Side-chain choices for a minibinder against lactoylglutathione lyase

A tryptophan in a surface loop, the only one in the target sequence, marks this site on bacterial lactoylglutathione lyase. The site also takes in a helix, several strands and a loop bearing glutamates.

Target: MQFLHTMIRVTDLKQSIEFYTKVLGMKVLDHSENSEYRYTLVFVGYEEGETTIELTYNWDTDNYDMGNAFGHLALGVQDIYAACDNIKALGGNVTREAGPVKGGTTHIAFITDPDGYQIELIQLSK

The binder has 66 residues, with an N-terminal loop followed by two helices.

Starting design: QRSKISDLDEETLELIAENLKENVRALRRSLRKKPGSKRLKRNIRTSESQIAFLEDVLAYRRRRRQ

Backbone model:
């Protein structure tokens, strides 16, 4: 088995594409539309054949109820302090500053995407 | 801000097209390692069709701005 993607619903496709590409350094790797069911899909990720995020835009839908069950996505970063500084400089929202996890040595941070989806950043080993 | 990919602004369409071109280059490198791969060939054809679509939209908009 292979983990192909996770899907999130977005309210502003342009804003989400810019966030994942320009702020998080991802690329658009695929897109599709379905005019019958009135949605647009954009797949973002770092490399072909790796796991992607499916950005689902349902046409004319500008609001979703996030609820309380979604946790977060996680991204490994090579330099978490530099990543958080860059994200803030580009207008991103850092909700937990980079630092060691409680009771451990792994450095983490939390950010949100344009729709409020939480993303954990995890410092990768050099 | 809603409906089709072709309704995105030119900067966003250009970014998508460039990303897909980079991905095709990577797929072609992989295909050289596995020249019989039907999956890689199909993925290249799909991406090239997507690029051609985006470039046609961009060319149309550029002409209409005159």
């Amino acid at each position: 088995m292979q983990f192909l993607h996770t899907m999130i619903r977005v309210t502003d496709l342009k804003q989400s594409i810019e966030f994942y590409t320009k702020v998080l350094g991802m690329k658009v790797l695929d897109h599709s539309e379905n005019s019958e069911y009135r949605y647009t899909l954009v797949f973002v990720g770092y490399e072909e054949g790796e796991t992607t995020i499916e950005l689902t835009y349902n046409w004319d839908t500008d609001n979703y109820d996030m609820g309380n069950a979604f946790g977060h996505l996680a991204l490994g970063v090579q330099d978490i302090y530099a990543a958080c500084d860059n994200i803030k400089a580009l207008g991103g929202n850092v909700t937990r500053e980079a630092g060691p996890v409680k009771g451990g040595t792994t450095h983490i941070a939390f950010i949100t995407d344009p729709d409020g989806y939480q993303i954990e950043l995890i410092q990768l080993s050099k | 801000q809603r409906s089709k990919i072709s309704d995105l602004d030119e900067e966003t369409l250009e970014l998508i097209a460039e990303n897909l071109k980079e991905n095709v280059r990577a797929l072609r490198r992989s295909l050289r390692k596995k020249p019989g791969s039907k999956r890689l060939k199909r993925n290249i054809r799909t991406s090239e069709s997507q690029i051609a679509f985006l470039e046609d939209v961009l060319a149309y908009r550029r002409r209409r701005r005159q």

Every structure and outcome here is computed, and no binding has been measured. Each mutant is compared with the working design, the best so far, and its replacements are carried forward only where stated. Replacements are always in the binder.

Thr12, in the first helix, rests against target Ile17. What does Thr12→Val do?

Prediction: The mutant is expected to be a weaker binder, with no reliable placement on the target. Valine is about the size of threonine, so the hydroxyl may matter.

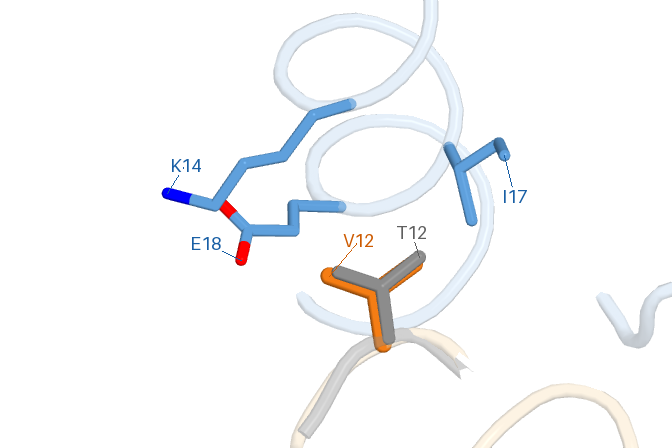
Thr12→Val, with the old side chain gray, the new one orange, and target Lys14, Ile17 and Glu18 blue. Each close-up shows one of several predicted models, with close polar atoms joined by dashes; some don't hold up in repeat predictions, and the text doesn't count them.

Asn19, further along that helix, touches target Lys27 and Val28 and hydrogen-bonds to the Val28 backbone. How does Asn19→Trp fare?

Prediction: It is predicted to bind far more weakly, and its position becomes uncertain. The bulky ring probably cannot reproduce the amide's bond to the strand.

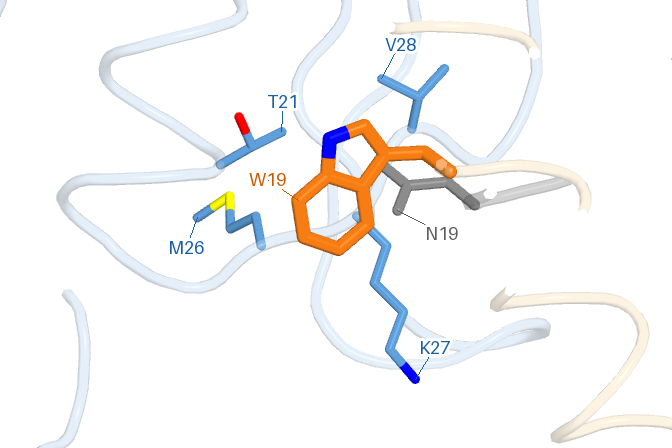
Asn19→Trp beside target Thr21, Lys27 and Val28.

Gln50, in the second helix, lies against target His31 and hydrogen-bonds to its backbone and to Asp30. What follows from Gln50→Ile?

Prediction: This is computed to be strongly unfavorable, and no dependable complex emerges. A branched hydrocarbon probably suits this polar patch poorly.

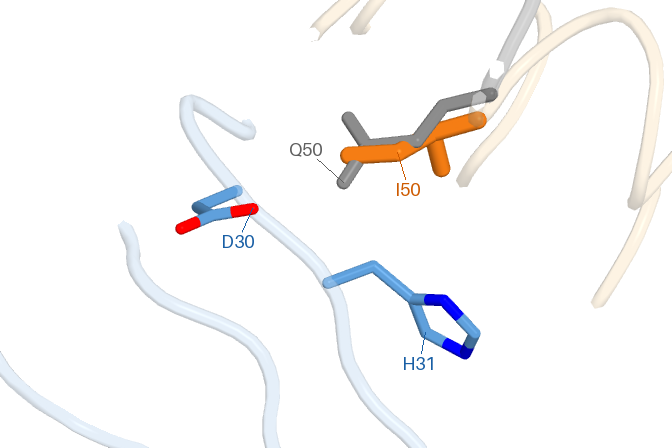
Gln50→Ile beside target Asp30 and His31.

Arg2, in the N-terminal loop, leans on target Tyr57. What about Arg2→Phe?

Prediction: Modelled binding is about the same. The phenylalanine only grazes target Trp59, suggesting that neither side chain contributes much.

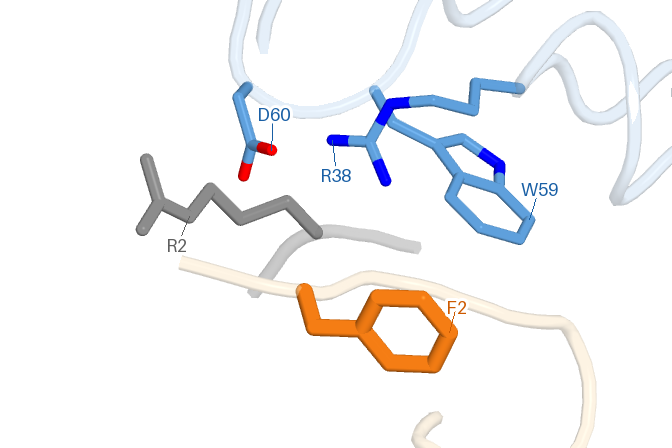
Arg2→Phe near target Arg38, Trp59 and Asp60, with the old binder overlaid on the new pose.

What happens with Thr12→Gln, where the threonine meets target Ile17?

Prediction: The replacement is expected to hurt, and the binding geometry is uncertain. Since valine also falls short, the position may prefer a side chain both compact and polar.

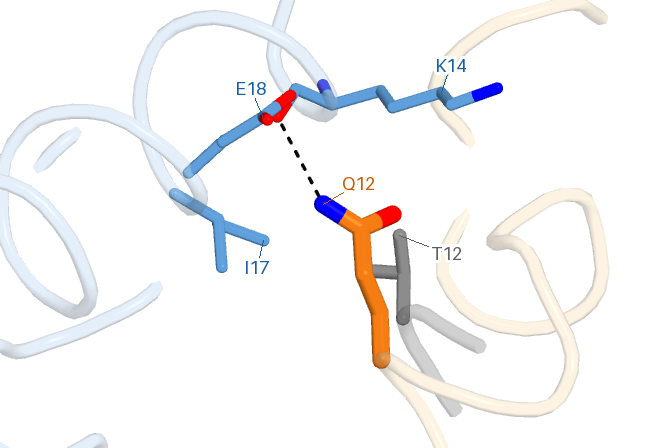
Thr12→Gln beside target Lys14, Ile17 and Glu18.

How does Gln50→Ser fare, given the glutamine's hydrogen bonds to target Asp30 and His31?

Prediction: This mutant is predicted to bind more tightly and becomes the working design. Serine still touches His31 but lacks the hydrogen bonds, so the contacts do not explain the gain.

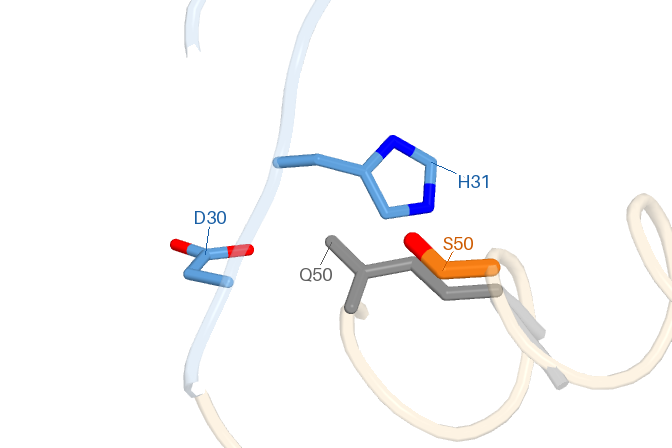
Gln50→Ser beside target Asp30 and His31.

Thr46, in the second helix, has no lasting contact with the target. What does Thr46→Arg do?

Prediction: Computed binding hardly changes. Arginine forms a salt bridge with target Asp30, perhaps offset by the cost of ordering a long side chain.

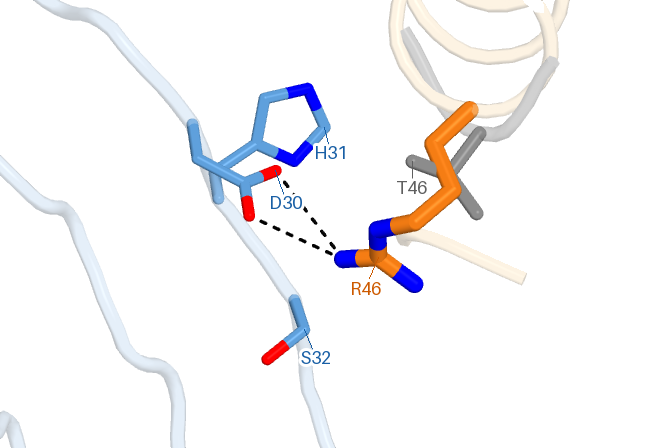
Thr46→Arg beside target Asp30, His31 and Ser32.

Leu27, in the first helix, sits against target Glu48. What is the effect of Leu27→Tyr?

Prediction: It is predicted to impair binding severely, leaving no trustworthy pose. The longer, rigid ring may not fit beside this loop.

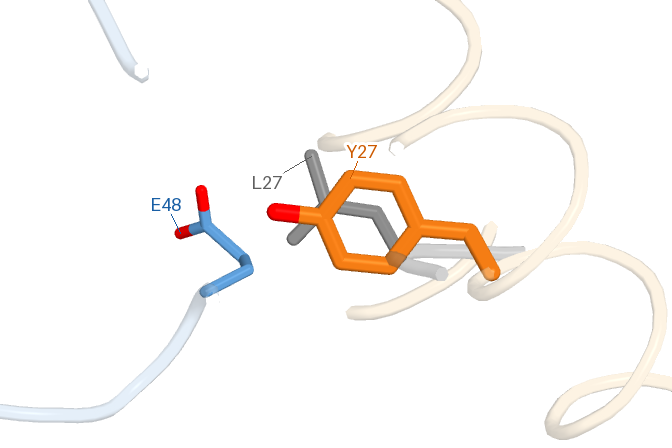
Leu27→Tyr beside target Glu48.

In the binder's N-terminal loop, Ser3 touches target Tyr57 and Trp59 and makes a backbone hydrogen bond to Thr40. Binder Thr46 has no steady partner, and Ser50 touches target His31. What if Ser3→Lys, Thr46→Arg and Ser50→Gln come together?

Prediction: The combination is computed to be favorable, and all three are kept. Lys3 retains the Thr40 bond and the Tyr57 contact. Arg46 forms a salt bridge with target Asp30 and bonds to the His31 backbone, while Gln50 regains its hydrogen bonds to both. This polar network may help, but no single replacement can be credited.

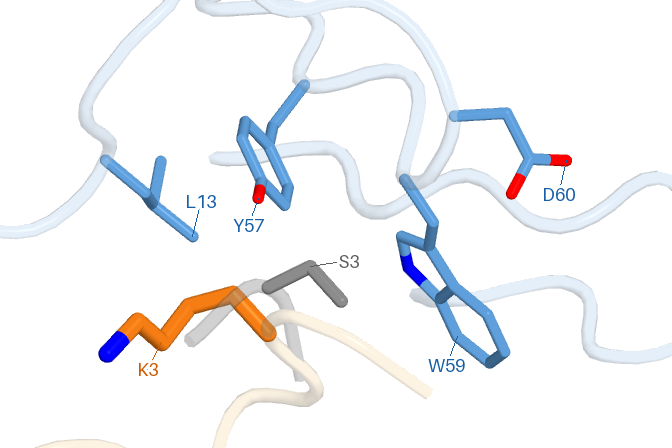
Ser3→Lys beside target Tyr57, Trp59 and Asp60.

Ser30, late in the first helix, makes no persistent target contact. What comes of Ser30→Lys?

Prediction: It is expected to help and joins the working design. Lysine forms salt bridges with target Glu47 and Glu48 and bonds to the Glu48 backbone. Its length and positive charge seem to suit this acidic loop.

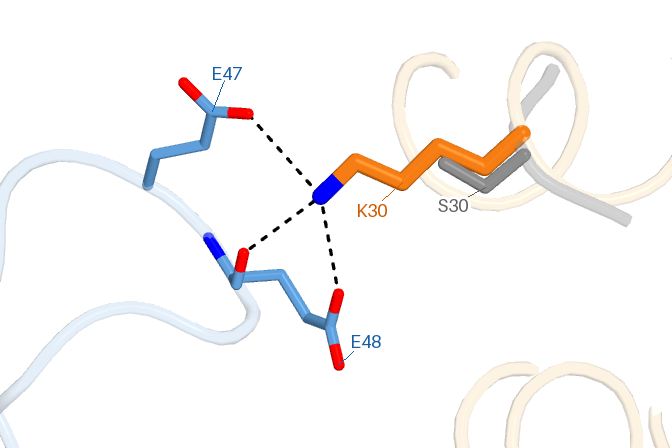
Ser30→Lys beside target Glu47 and Glu48.

Lys4, in the N-terminal loop, lies against target Glu33 and Trp59 and hydrogen-bonds to Ser35. How does Lys4→Gly fare?

Prediction: Expected binding is roughly unchanged. Glycine only brushes target Glu33, Thr40 and Trp59, and binder Lys3 loses its backbone bond to Thr40. The contacts leave this tolerance unexplained.

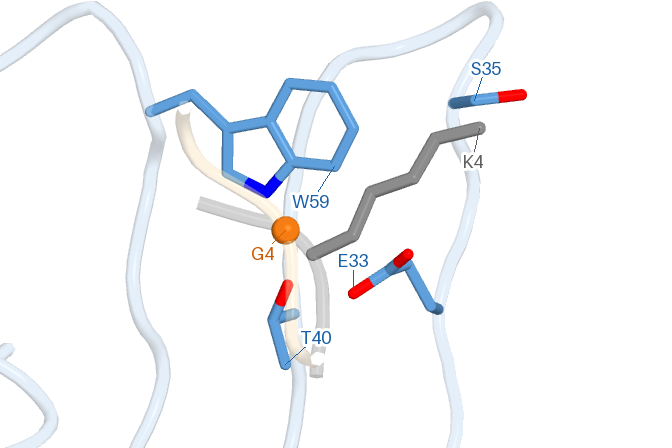
Lys4→Gly beside target Glu33, Ser35, Thr40 and Trp59.

What about Lys4→Pro, replacing the same lysine against target Glu33, Ser35 and Trp59?

Prediction: This mutant is expected to be a much weaker binder. Proline meets target Tyr57 and Trp59, and binder Lys3 again loses its bond to target Thr40. That loss is tolerated with glycine, so proline's backbone constraint is the likelier cause.

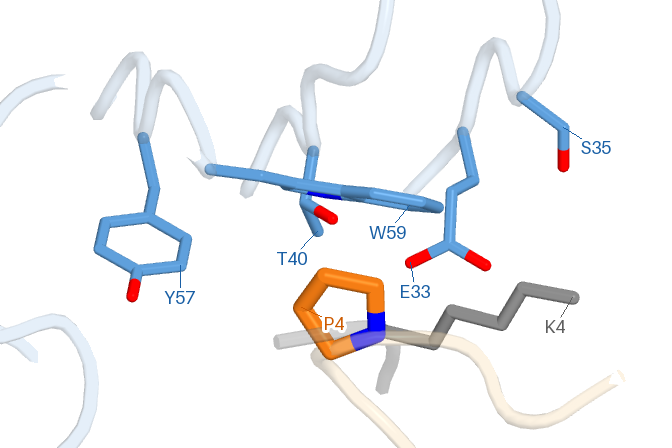
Lys4→Pro beside target Glu33, Thr40, Tyr57 and Trp59.

Binder Arg2 now rests on target Trp59. What does Arg2→Pro do?

Prediction: It is predicted to improve binding and is carried forward. Proline scarcely reaches target Tyr57, but binder Lys3 gains a salt bridge with target Asp60. A stiffer loop may help position that lysine.

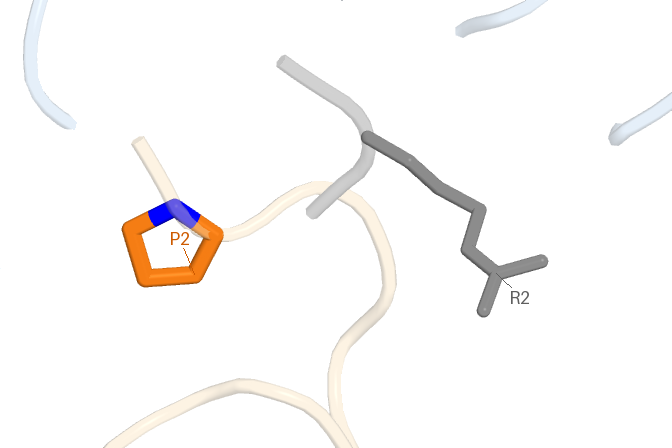
Arg2→Pro, with the old binder overlaid on the new pose and no target residue near enough to draw.

Binder Lys4 touches target Glu33 and Trp59. Its neighbor Ile5 lies on target His31 and Thr40, with a backbone bond to Glu33, and binder Arg46 engages target Asp30 and His31. What follows from Lys4→Trp, Ile5→Tyr and Arg46→Leu together?

Prediction: The set is computed to be highly unfavorable, and the binder cannot be placed reliably. Crowding by the rings or loss of the arginine's charge could contribute, but their effects cannot be separated.

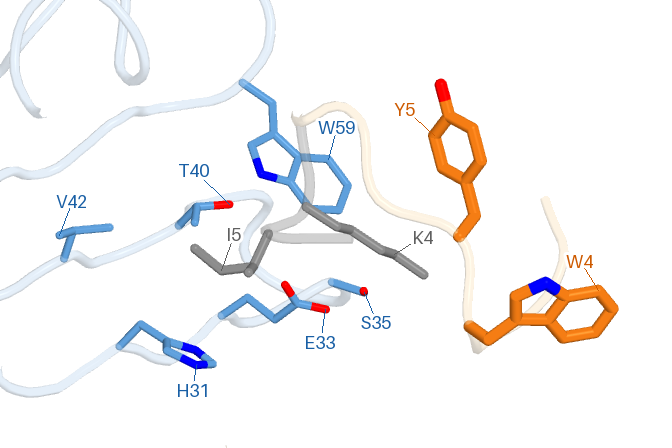
Lys4→Trp and Ile5→Tyr overlaid on the earlier pose, near target His31, Glu33, Thr40 and Trp59.

Binder Asn19 still touches target Lys27 and bonds to the Val28 backbone. What is the effect of Asn19→Leu?

Prediction: It is expected to hurt badly, with no well-defined complex. Leucine is close to asparagine in size, so the missing hydrogen bond, also a concern with tryptophan, seems more important than bulk.

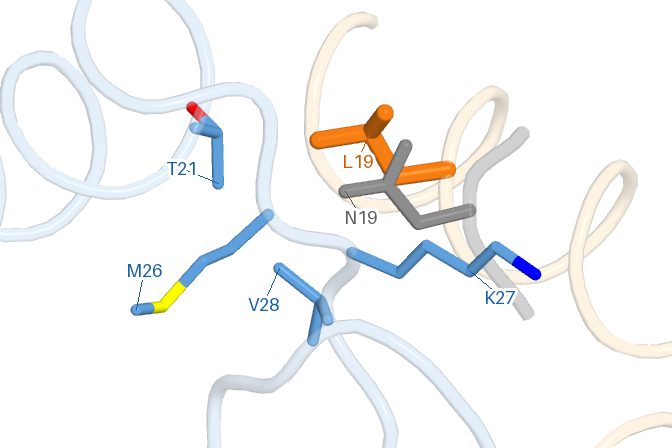
Asn19→Leu beside target Thr21, Lys27 and Val28.

Binder Lys3 makes backbone bonds to target Thr40 and Trp59, rests on Trp59, pairs with Asp60 and sits near the like-charged Arg38. How does Lys3→Arg compare?

Prediction: Modelled binding stays about level. Arginine keeps the same contacts, suggesting that either long cation serves.

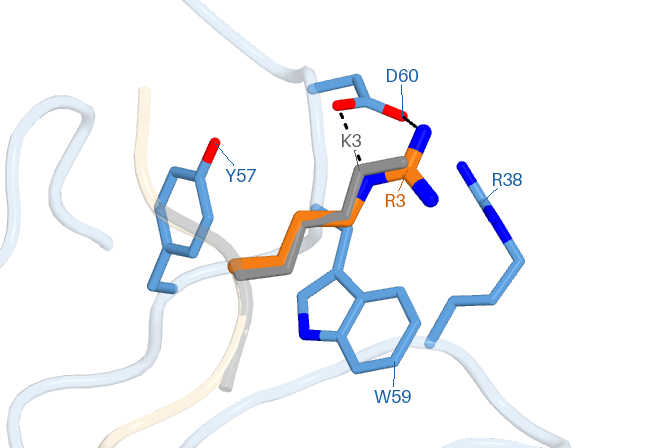
Lys3→Arg beside target Arg38, Tyr57, Trp59 and Asp60.

Binder Asn19 bonds to target Val28, Arg39 in the second helix pairs with target Glu48, and Gln50 bonds to target Asp30 and His31. What do Asn19→Trp, Arg39→Asn and Gln50→Tyr do jointly?

Prediction: The mutant is predicted to bind far more weakly, and its placement is unresolved. Asn19→Trp alone is very unfavorable in the starting design and may suffice here; the shares of the others are unknown.

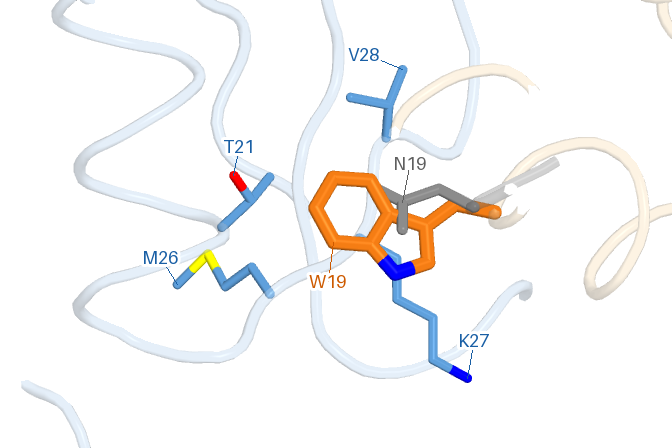
Asn19→Trp near target Thr21, Met26, Lys27 and Val28.

Binder Lys4 touches target Glu33 and Trp59, while Thr12 and Ile16 in the first helix meet target Ile17 and Val28, respectively. What comes of Lys4→Arg, Thr12→Trp and Ile16→Phe?

Prediction: Together they are predicted to impair binding greatly. Arg4 adds a bond to target Ser35, Trp12 spreads over target Lys14, Ile17, Glu18 and Lys22, and Phe16 reaches target Ile17, Val28 and Val42. Binder Gln1 and Phe53 also gain contacts, but Asp9 and Leu15 no longer rest against target Lys14 and Thr21. The rings may wedge the helix out of its seat, though no replacement is isolated.

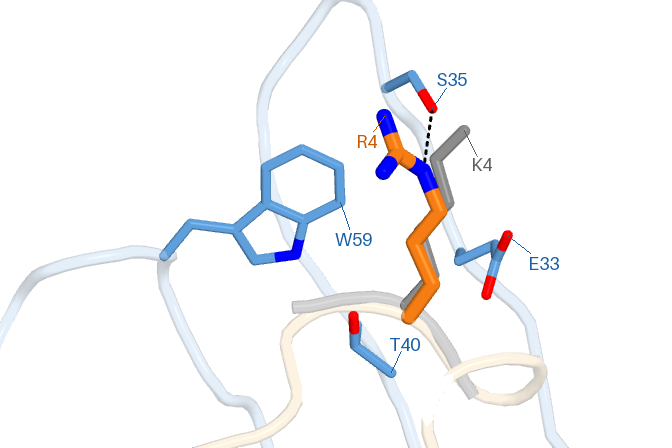
Lys4→Arg beside target Glu33, Ser35, Thr40 and Trp59.

The best design overall carries Arg2→Pro, Ser3→Lys, Ser30→Lys and Thr46→Arg, with glutamine again at position 50. It is predicted to bind far more tightly than the start, through a confidently modelled interface.

Final design: QPKKISDLDEETLELIAENLKENVRALRRKLRKKPGSKRLKRNIRRSESQIAFLEDVLAYRRRRRQ

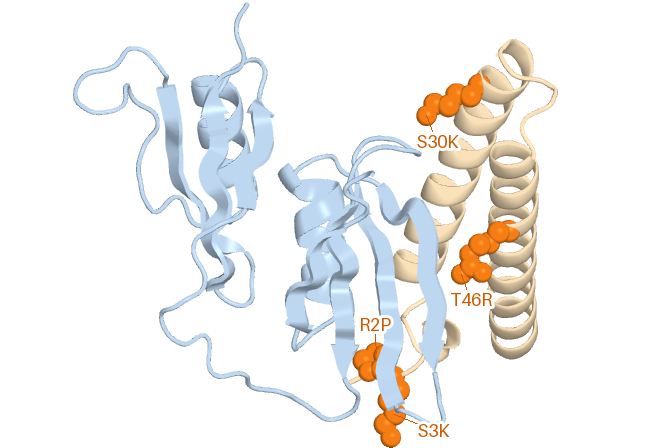
The final complex, with the target pale blue, the binder pale orange and side chains that differ from the start as orange spheres.

What does this target want from a binder? The predictions favor a first helix that sets Asn19 against the target's Val28 backbone, flanked by compact Thr12 and aliphatic Leu15, Ile16, Leu20 and Leu27. They favor long cations facing acidic residues: binder Lys30 at target Glu47 and Glu48, and lysine or arginine at position 3 near target Asp60, preceded by proline. Target Asp30 and His31 suit polar serine or glutamine at binder position 50, while Arg46 there is neutral as a single replacement. The predictions disfavor hydrophobic replacements at 19, isoleucine at 50, tyrosine at 27 and proline at 4, as well as the combinations that add aromatic rings, even when those make new contacts.